The target is dihydroorotate dehydrogenase from Bacillaceae.

Target sequence: MSSLMIVGADRLGGILDKLSSVGFDDVYHVNGRKGKMVNMEIPEKVSCILVLTDYVNHNLSTVIKKRAKSQSIPIYFAKRSWCSIYTVLKGVSA

Starting binder sequence: SLAGLSPREARRLARVLRRILRGSLRRLKRFIREGRNDEARAIFRRADAILFAASANDRLVRALAGVSDRLQRTFDDFERAQQ

Folding the sequences together gives this model.
């Protein structure tokens, strides 16, 4: 697993420490209100995308889904809470 | 170890923890309303530690997802208001 990309929210806070504790050490965070999504390409090292559904701009969510599909990158969705995040990530290789 | 609980033990603990965490949520909301910011942070940190420890057990993670979501959302909104 190269890198986990997390899309949404302004900050991840203590969620980053928890992700590291369970083996997700390389996290690329994209702010949920980022405006220039039309030109965004997902970095090549990203192997998995997690969208934080309760803190993401609808247009950003749409663009990320489209990019993930075109780059054949698995995409997952969770609320910004540890139990929600870990539920979807525990089956993904860290 | 929470990972080693039987399904029955995990269900029992989930009920207890959910009740405790719902109480934490009520107190968190009260502390925020009353401007008791340090107490709000302290109650959230304690609840958050419980949730992290519980995540070692799949049944607990699933059972506590709802209250985890509510606690985190309430605390995130509080922190945004402090900016």
């Amino acid at each position: 697993m190269s890198s986990l990309m997390i899309v949404g929210a302004d900050r991840l806070g203590g969620i980053l420490d928890k992700l590291s504790s369970v083996g997700f050490d390389d996290v690329y965070h994209v702010n949920g209100r980022k405006g220039k999504m039309v030109n965004m390409e997902i970095p090549e090292k990203v192997s998995c995308i997690l969208v934080l559904t309760d803190y993401v701009n609808h247009n950003l969510s749409t663009v990320i889904k489209k990019r993930a599909k075109s780059q054949s990158i698995p995409i997952y969705f969770a609320k910004r809470s540890w139990c929600s995040i870990y539920t979807v990530l525990k089956g993904v290789s860290a | 170890s929470l990972a080693g609980l039987s399904p029955r033990e995990a269900r029992r603990l989930a009920r207890v923890l959910r009740r405790i965490l719902r109480g934490s949520l009520r107190r968190l909301k009260r502390f925020i309303r009353e401007g008791r910011n340090d107490e709000a942070r302290a109650i959230f940190r304690r609840a958050d530690a419980i949730l992290f420890a519980a995540s070692a057990n799949d049944r607990l993670v699933r059972a506590l997802a709802g209250v985890s979501d509510r606690l985190q959302r309430t605390f995130d909104d509080f922190e945004r208001a402090q900016q």

All structures and binding effects described here are computed, not measured.

If R62Y and Q72W were made in the starting binder, would you expect a stronger or weaker binder?

Result: Weaker, by prediction. The binder's Arg62 has no lasting target contact, while its Gln72, also on helix 3, rests against the target's Ser81. Tryptophan may be too bulky there, but the mutant cannot be placed reliably on the target, and neither swap is tested alone. The starting design remains the parent, the best so far.

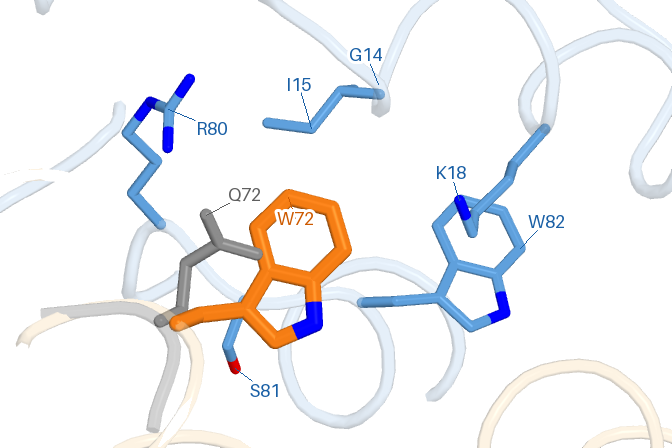
Q72W near the target's Arg80, Ser81 and Trp82, with the old side chain gray, the new one orange and target residues blue. These views use one predicted model apiece and draw its polar contacts as dashes; some don't hold up in repeat predictions, and the text doesn't count them.

Is the F52A, D69Q mutant predicted to strengthen or weaken binding?

Result: Predicted to weaken it greatly. The binder's Phe52, on helix 2, lies against the target's Lys18, Ser21 and Trp82, while Asp69 on helix 3 touches Lys79 and hydrogen-bonds to Ser81. No dependable bound structure emerges. Losing the ring, the negative charge or both could be responsible.

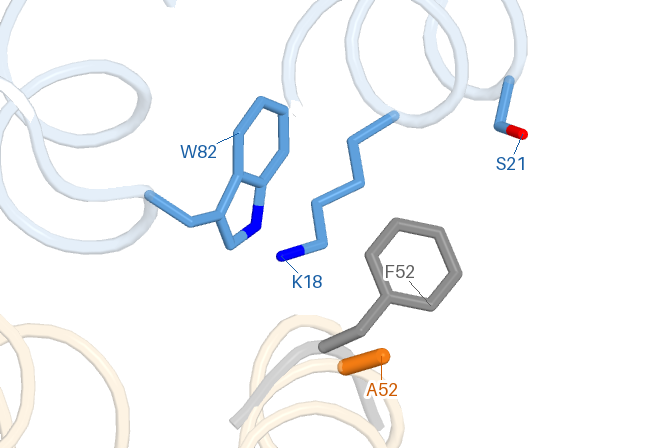
F52A, overlaid on the parent's pose, with the target's Lys18, Ser21 and Trp82.

Might a mutant with F52W, A65Y, D76E and R80Y be expected to bind more poorly?

Result: Yes, much poorer binding is expected. In the parent, Asp76 hydrogen-bonds to the target's Tyr55 and forms a salt bridge with the target's Arg80. The binder's Ala65 only grazes Cys83, and its own Arg80 grazes Asp10 and Tyr55. All four swaps add bulk and may crowd the interface, though the mutant's position is too uncertain to tell.

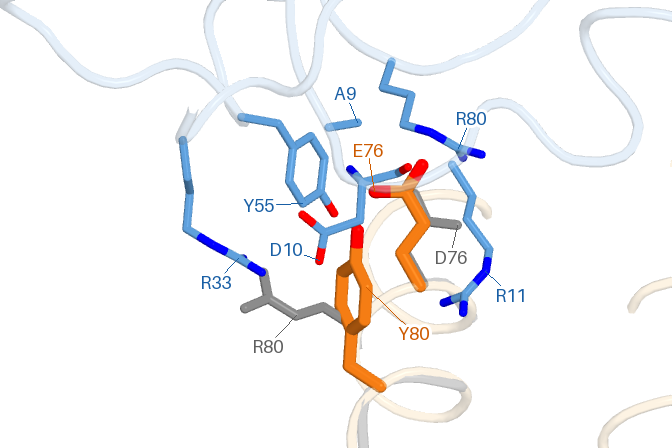
D76E and R80Y, overlaid on the parent's pose, near the target's Asp10, Tyr55 and Arg80.

If L51E and S68E were made, would you expect a stronger or weaker binder?

Result: Far weaker, by prediction, with no trustworthy binding arrangement. The binder's Leu51 on helix 2 brushes the target's Trp82 and Cys83, and Ser68 on helix 3 sits against Cys83. Two long, charged side chains may be hard to accommodate beside this largely nonpolar patch.

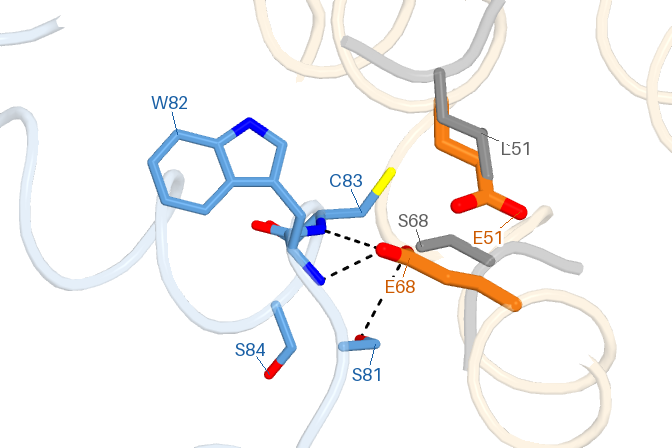
S68E and L51E around the target's Ser81, Trp82, Cys83 and Ser84.

Is the R73G mutant predicted to strengthen or weaken binding?

Result: Neither; predicted binding stays about the same. The binder's Arg73, on helix 3, only skims the target's Asp54 and Tyr55, and glycine still skims Tyr55. The side chain apparently contributes little here, and the parent keeps its arginine.

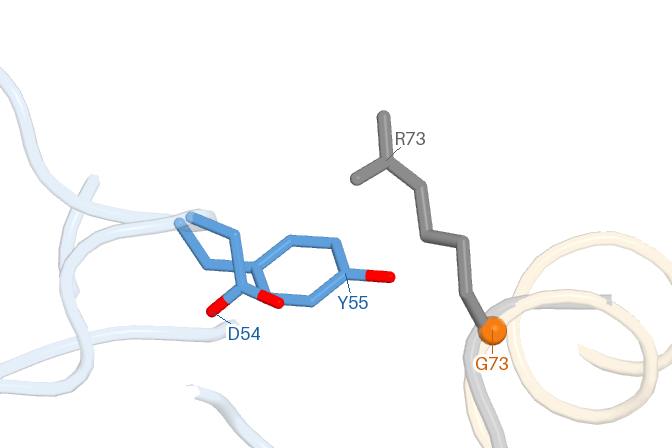
R73G beside the target's Asp54 and Tyr55.

Might the V61L mutant be expected to bind more poorly?

Result: No; it is predicted to bind far better. The binder's Val61, on helix 3, reaches only the target's Cys83, whereas leucine also lies against Tyr86 and Thr87. The longer nonpolar side chain probably fills space along this target helix that valine leaves open. The binder's Asp69 also gains a hydrogen bond to Ser84. This mutant becomes the parent.

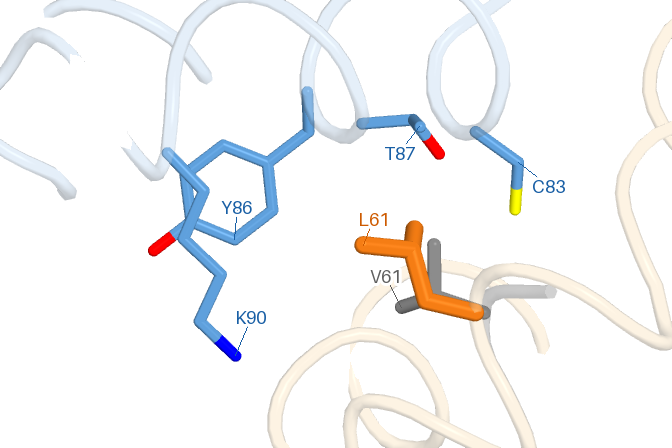
V61L with the target's Cys83, Tyr86, Thr87 and Lys90.

If S55Q, L61A, A65I and D69E were made, would you expect a stronger or weaker binder?

Result: Much weaker, by prediction, and the mutant finds no convincing placement. Alanine cannot span the target's Cys83, Tyr86 and Thr87 as Leu61 does, a plausible cost. The other swaps enlarge the binder's Ser55, which hydrogen-bonds to Trp82, and its Ala65 and Asp69, both near Ser81 and Ser84. Their effects cannot be separated.

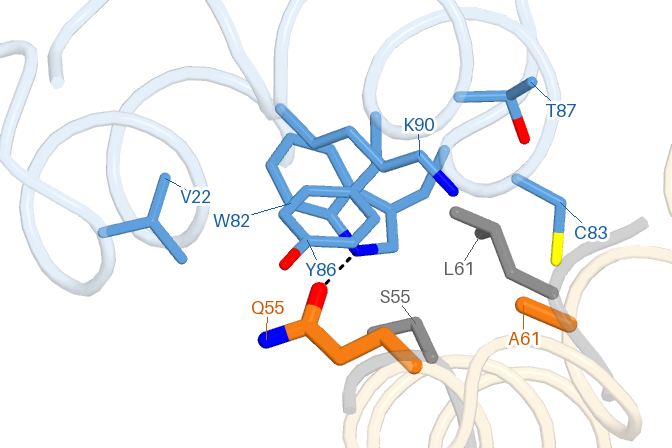
S55Q and L61A near the target's Trp82, Cys83, Tyr86 and Thr87.

Is the S55T mutant predicted to strengthen or weaken binding?

Result: Predicted to weaken it. Threonine at this helix 2 position keeps serine's hydrogen bond to the target's Trp82 and adds contact with Tyr86. These contacts do not explain the decline, and the parent keeps Ser55.

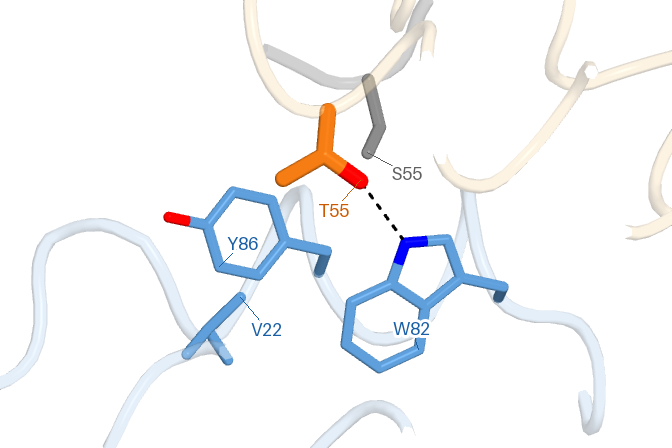
S55T with the target's Val22, Trp82 and Tyr86.

Might a mutant with L61F, S68F, Q72E and D76E be expected to bind more poorly?

Result: Yes, far poorer binding is expected. The parent's Leu61 and Ser68 both lie against the target's Cys83, with Ser68 also hydrogen-bonding to its backbone. Two rings may not fit there, and phenylalanine cannot supply that bond. The glutamates also alter the residues facing the target's Ser81 and Arg80. With no reliable complex, the cause stays open.

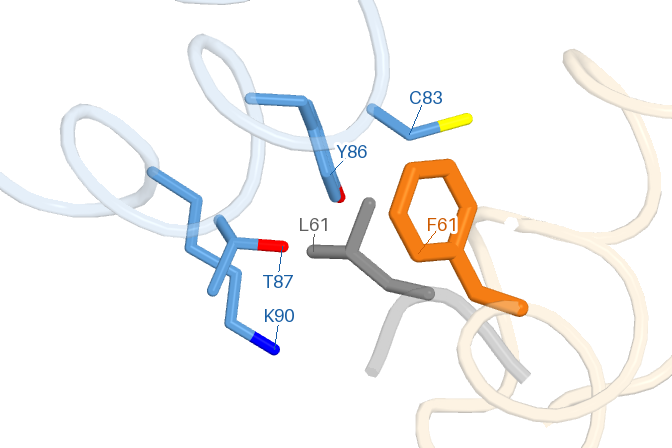
L61F near the target's Cys83, Tyr86, Thr87 and Lys90.

If L64K and Q72R were made, would you expect a stronger or weaker binder?

Result: Far weaker, by prediction, with no settled position on the target. The binder's Leu64, on helix 3, is at the fringe of the target's Cys83, and Gln72 meets Ser81. Both swaps add positive charge, which may be unwelcome near the target's Lys79 and Arg80. Losing the leucine could also loosen the binder's own fold.

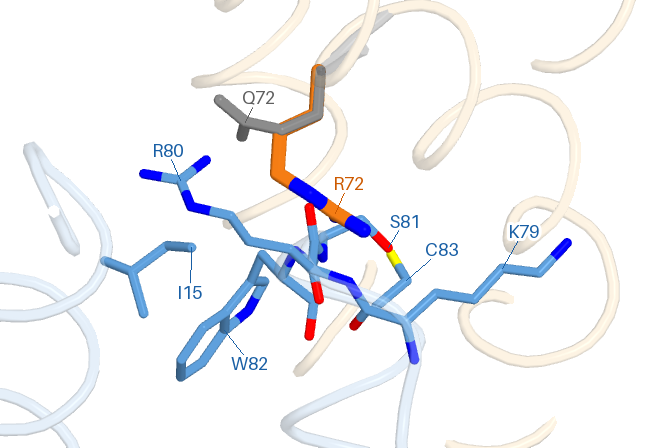
Q72R, overlaid on the parent's pose, near the target's Lys79, Arg80 and Ser81.

Is the S55L, S68Y mutant predicted to strengthen or weaken binding?

Result: Predicted to weaken it sharply. The parent's two serines hydrogen-bond to the target's Trp82 and the backbone of Cys83. Leucine has no polar group, and tyrosine holds its hydroxyl much farther out. Both bonds may therefore be lost, though the mutant's modelled placement is unreliable.

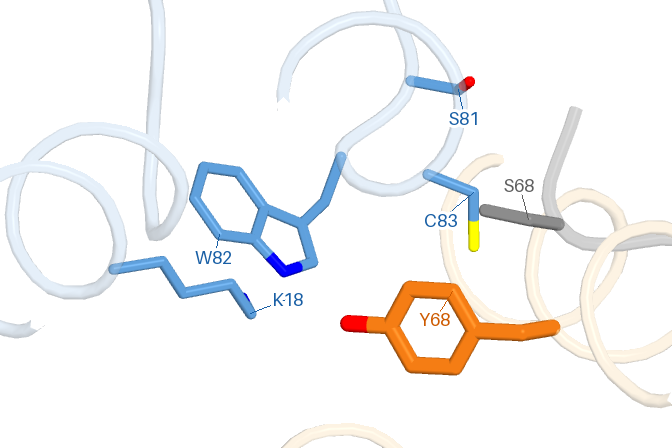
S68Y near the target's Ser81, Trp82 and Cys83.

Might the R62Q, S68D mutant be expected to bind more poorly?

Result: No; it is predicted to bind better. Binder position 62 makes no sustained target contact before or after. Asp68 keeps serine's contact and backbone hydrogen bond with the target's Cys83 and also bonds to the backbone of Trp82. A short carboxylate suits the exposed backbone NH groups at the start of a helix, which may explain the gain, although R62Q could contribute. The binder's Asp69 loses its bond to Ser84 and gains a salt bridge with Lys79. Both swaps pass into the new parent.

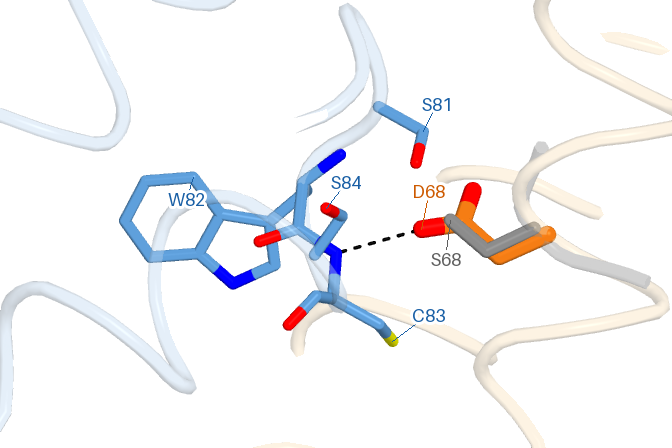
S68D with the target's Ser81, Trp82, Cys83 and Ser84.

If S24Q and A63S were made, would you expect a stronger or weaker binder?

Result: Neither; predicted binding is comparable to before. These binder positions, on helices 1 and 3, have no persistent target contact with either the old or new side chains, which probably explains the indifference. Neither swap is kept.

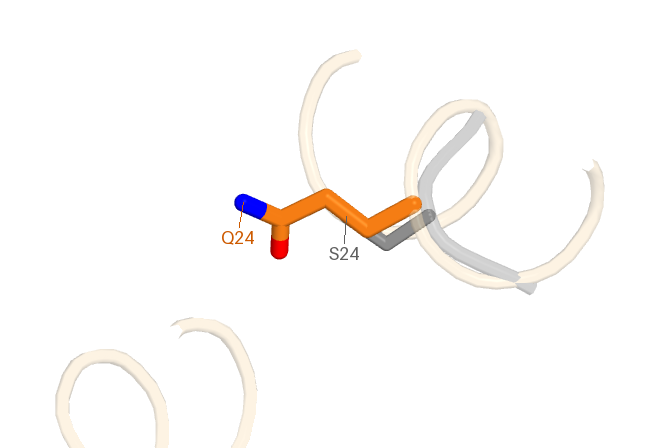
S24Q, with no target residue close enough to be drawn.

Is a mutant with S55D, Q72N, R73N and Q83L predicted to strengthen or weaken binding?

Result: Predicted to weaken it greatly, leaving no credible bound model. In this parent, Ser55 bonds to the target's Trp82, Gln72 meets Ser81, and Arg73 forms a salt bridge with Asp54 while lying close to the like-charged Lys79. Gln83, in the binder's tail, just reaches Arg11. Placing a charge against Trp82 or losing the salt bridge could hurt, but no swap is isolated.

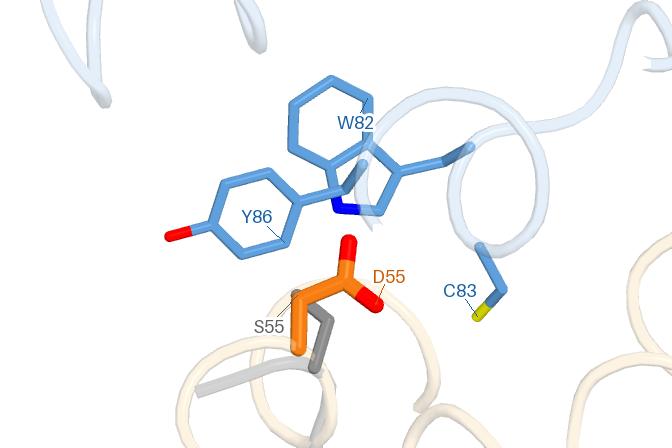
S55D, overlaid on the parent's pose, with the target's Trp82, Cys83 and Tyr86.

Might the F52I mutant be expected to bind more poorly?

Result: Yes, much poorer binding is expected. The binder's Phe52 lies against the target's Lys18 and Trp82, while isoleucine retains only Lys18. The binder's Asp48 and Ser55 gain contact with Lys18 and Tyr86, respectively, and Asp69 no longer nestles against Lys79. Being nonpolar seems insufficient here: the flat ring's reach to Trp82 probably matters. The parent keeps Phe52.

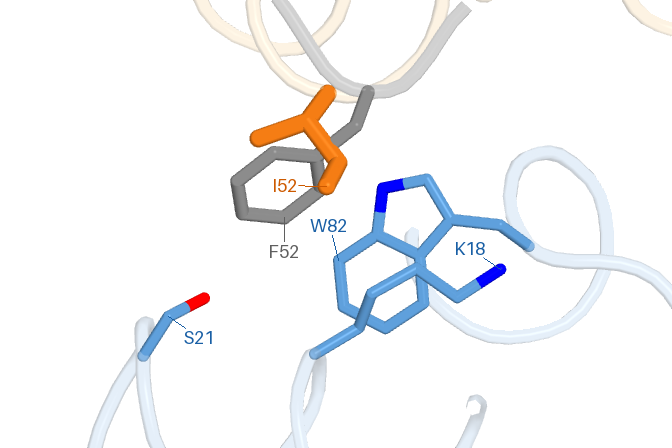
F52I with the target's Lys18, Ser21 and Trp82.

If D68V, D69Q, D76W and Q83K were made, would you expect a stronger or weaker binder?

Result: Much weaker, by prediction, and the mutant cannot be positioned with confidence. The parent's Asp68 bonds to the target's backbone, while Asp69 and Asp76 pair with the target's Lys79 and Arg80. Removing all these carboxylates probably costs more than relieving the repulsion between Asp69 and the target's Asp54 returns. Q83K also adds positive charge near the target's Arg11.

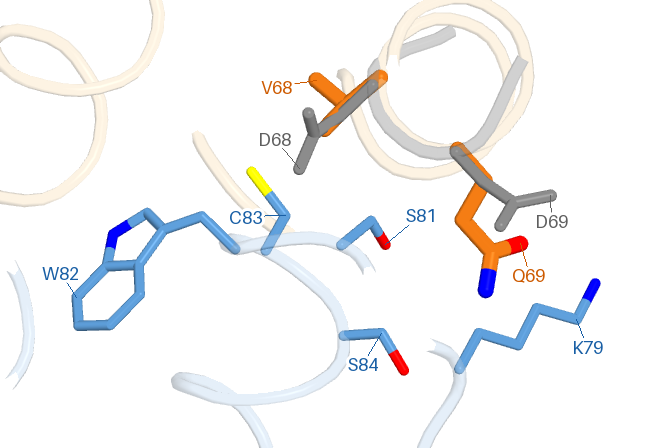
D69Q and D68V, overlaid on the parent's pose, near the target's Lys79, Ser81, Trp82 and Cys83.

Is a mutant with G23S, L51A, S55T and R70E predicted to strengthen or weaken binding?

Result: Predicted to strengthen it. Binder positions 23 and 70 have no regular target contact before or after. Leu51 grazes the target's Cys83, and alanine grazes both Cys83 and Trp82. Thr55 keeps the hydrogen bond to Trp82 and adds contact with Tyr86. Elsewhere, the binder's Asp58, Ala65 and Asp68 settle against Lys90, Cys83 and Ser81, respectively, while Leu61 loses Thr87 and Asp69 loses its salt bridge to Lys79.

S55T alone was unfavorable in an earlier parent, so its effect may depend on its neighbors, or the other swaps may outweigh it. All four are kept.

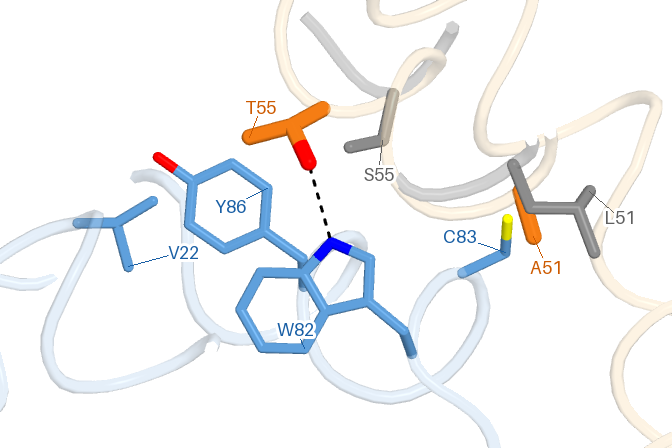
S55T and L51A with the target's Val22, Trp82, Cys83 and Tyr86.

That mutant is the best design overall, predicted to bind far better than the start and with a confidently modelled interface. It carries G23S, L51A, S55T, V61L, R62Q, S68D and R70E.

Final binder sequence: SLAGLSPREARRLARVLRRILRSSLRRLKRFIREGRNDEARAIFRRADAIAFAATANDRLLQALAGVDDELQRTFDDFERAQQ

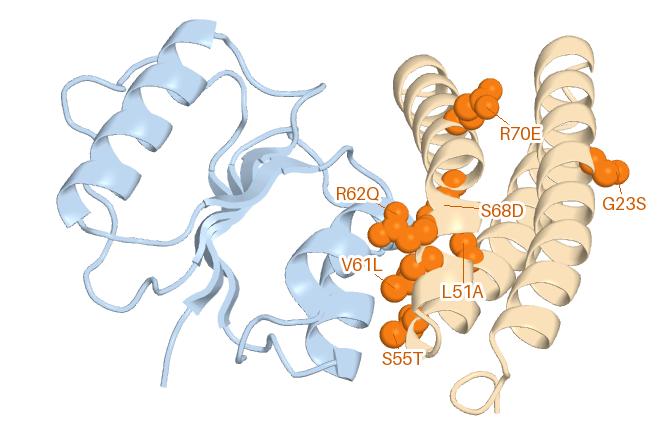
The final complex, with the target pale blue, the binder pale orange and side chains that differ from the start as orange spheres.

What does this target want from a binder?

The predictions favor close nonpolar packing around the target's Trp82, Cys83 and Tyr86. The clearest evidence is for phenylalanine at binder position 52, against Lys18 and Trp82, and leucine at 61, against Cys83 and Tyr86. The best designs also keep a small hydroxyl side chain at 55 to bond with Trp82, alanine at 65, aspartate at 68 to meet the backbone of Trp82 and Cys83, and glutamine at 72 against Ser81.

Polar contacts surround this center in the final model. The binder's Asp48, Asp58 and Asp76 form salt bridges with the target's Lys18, Lys90 and Arg80, and Asp69 hydrogen-bonds to Ser81 and Ser84. The binder's Arg73 and Arg80 pair with Asp54 and Asp10, although Arg73 appears dispensable in the starting design.

The predictions disfavor replacing Phe52 with isoleucine or returning to the shorter valine at 61. They also argue against long or bulky side chains at 55, 65, 68 and 72, and against stripping the aspartates from helix 3, though those warnings rest on mutants with several swaps at once.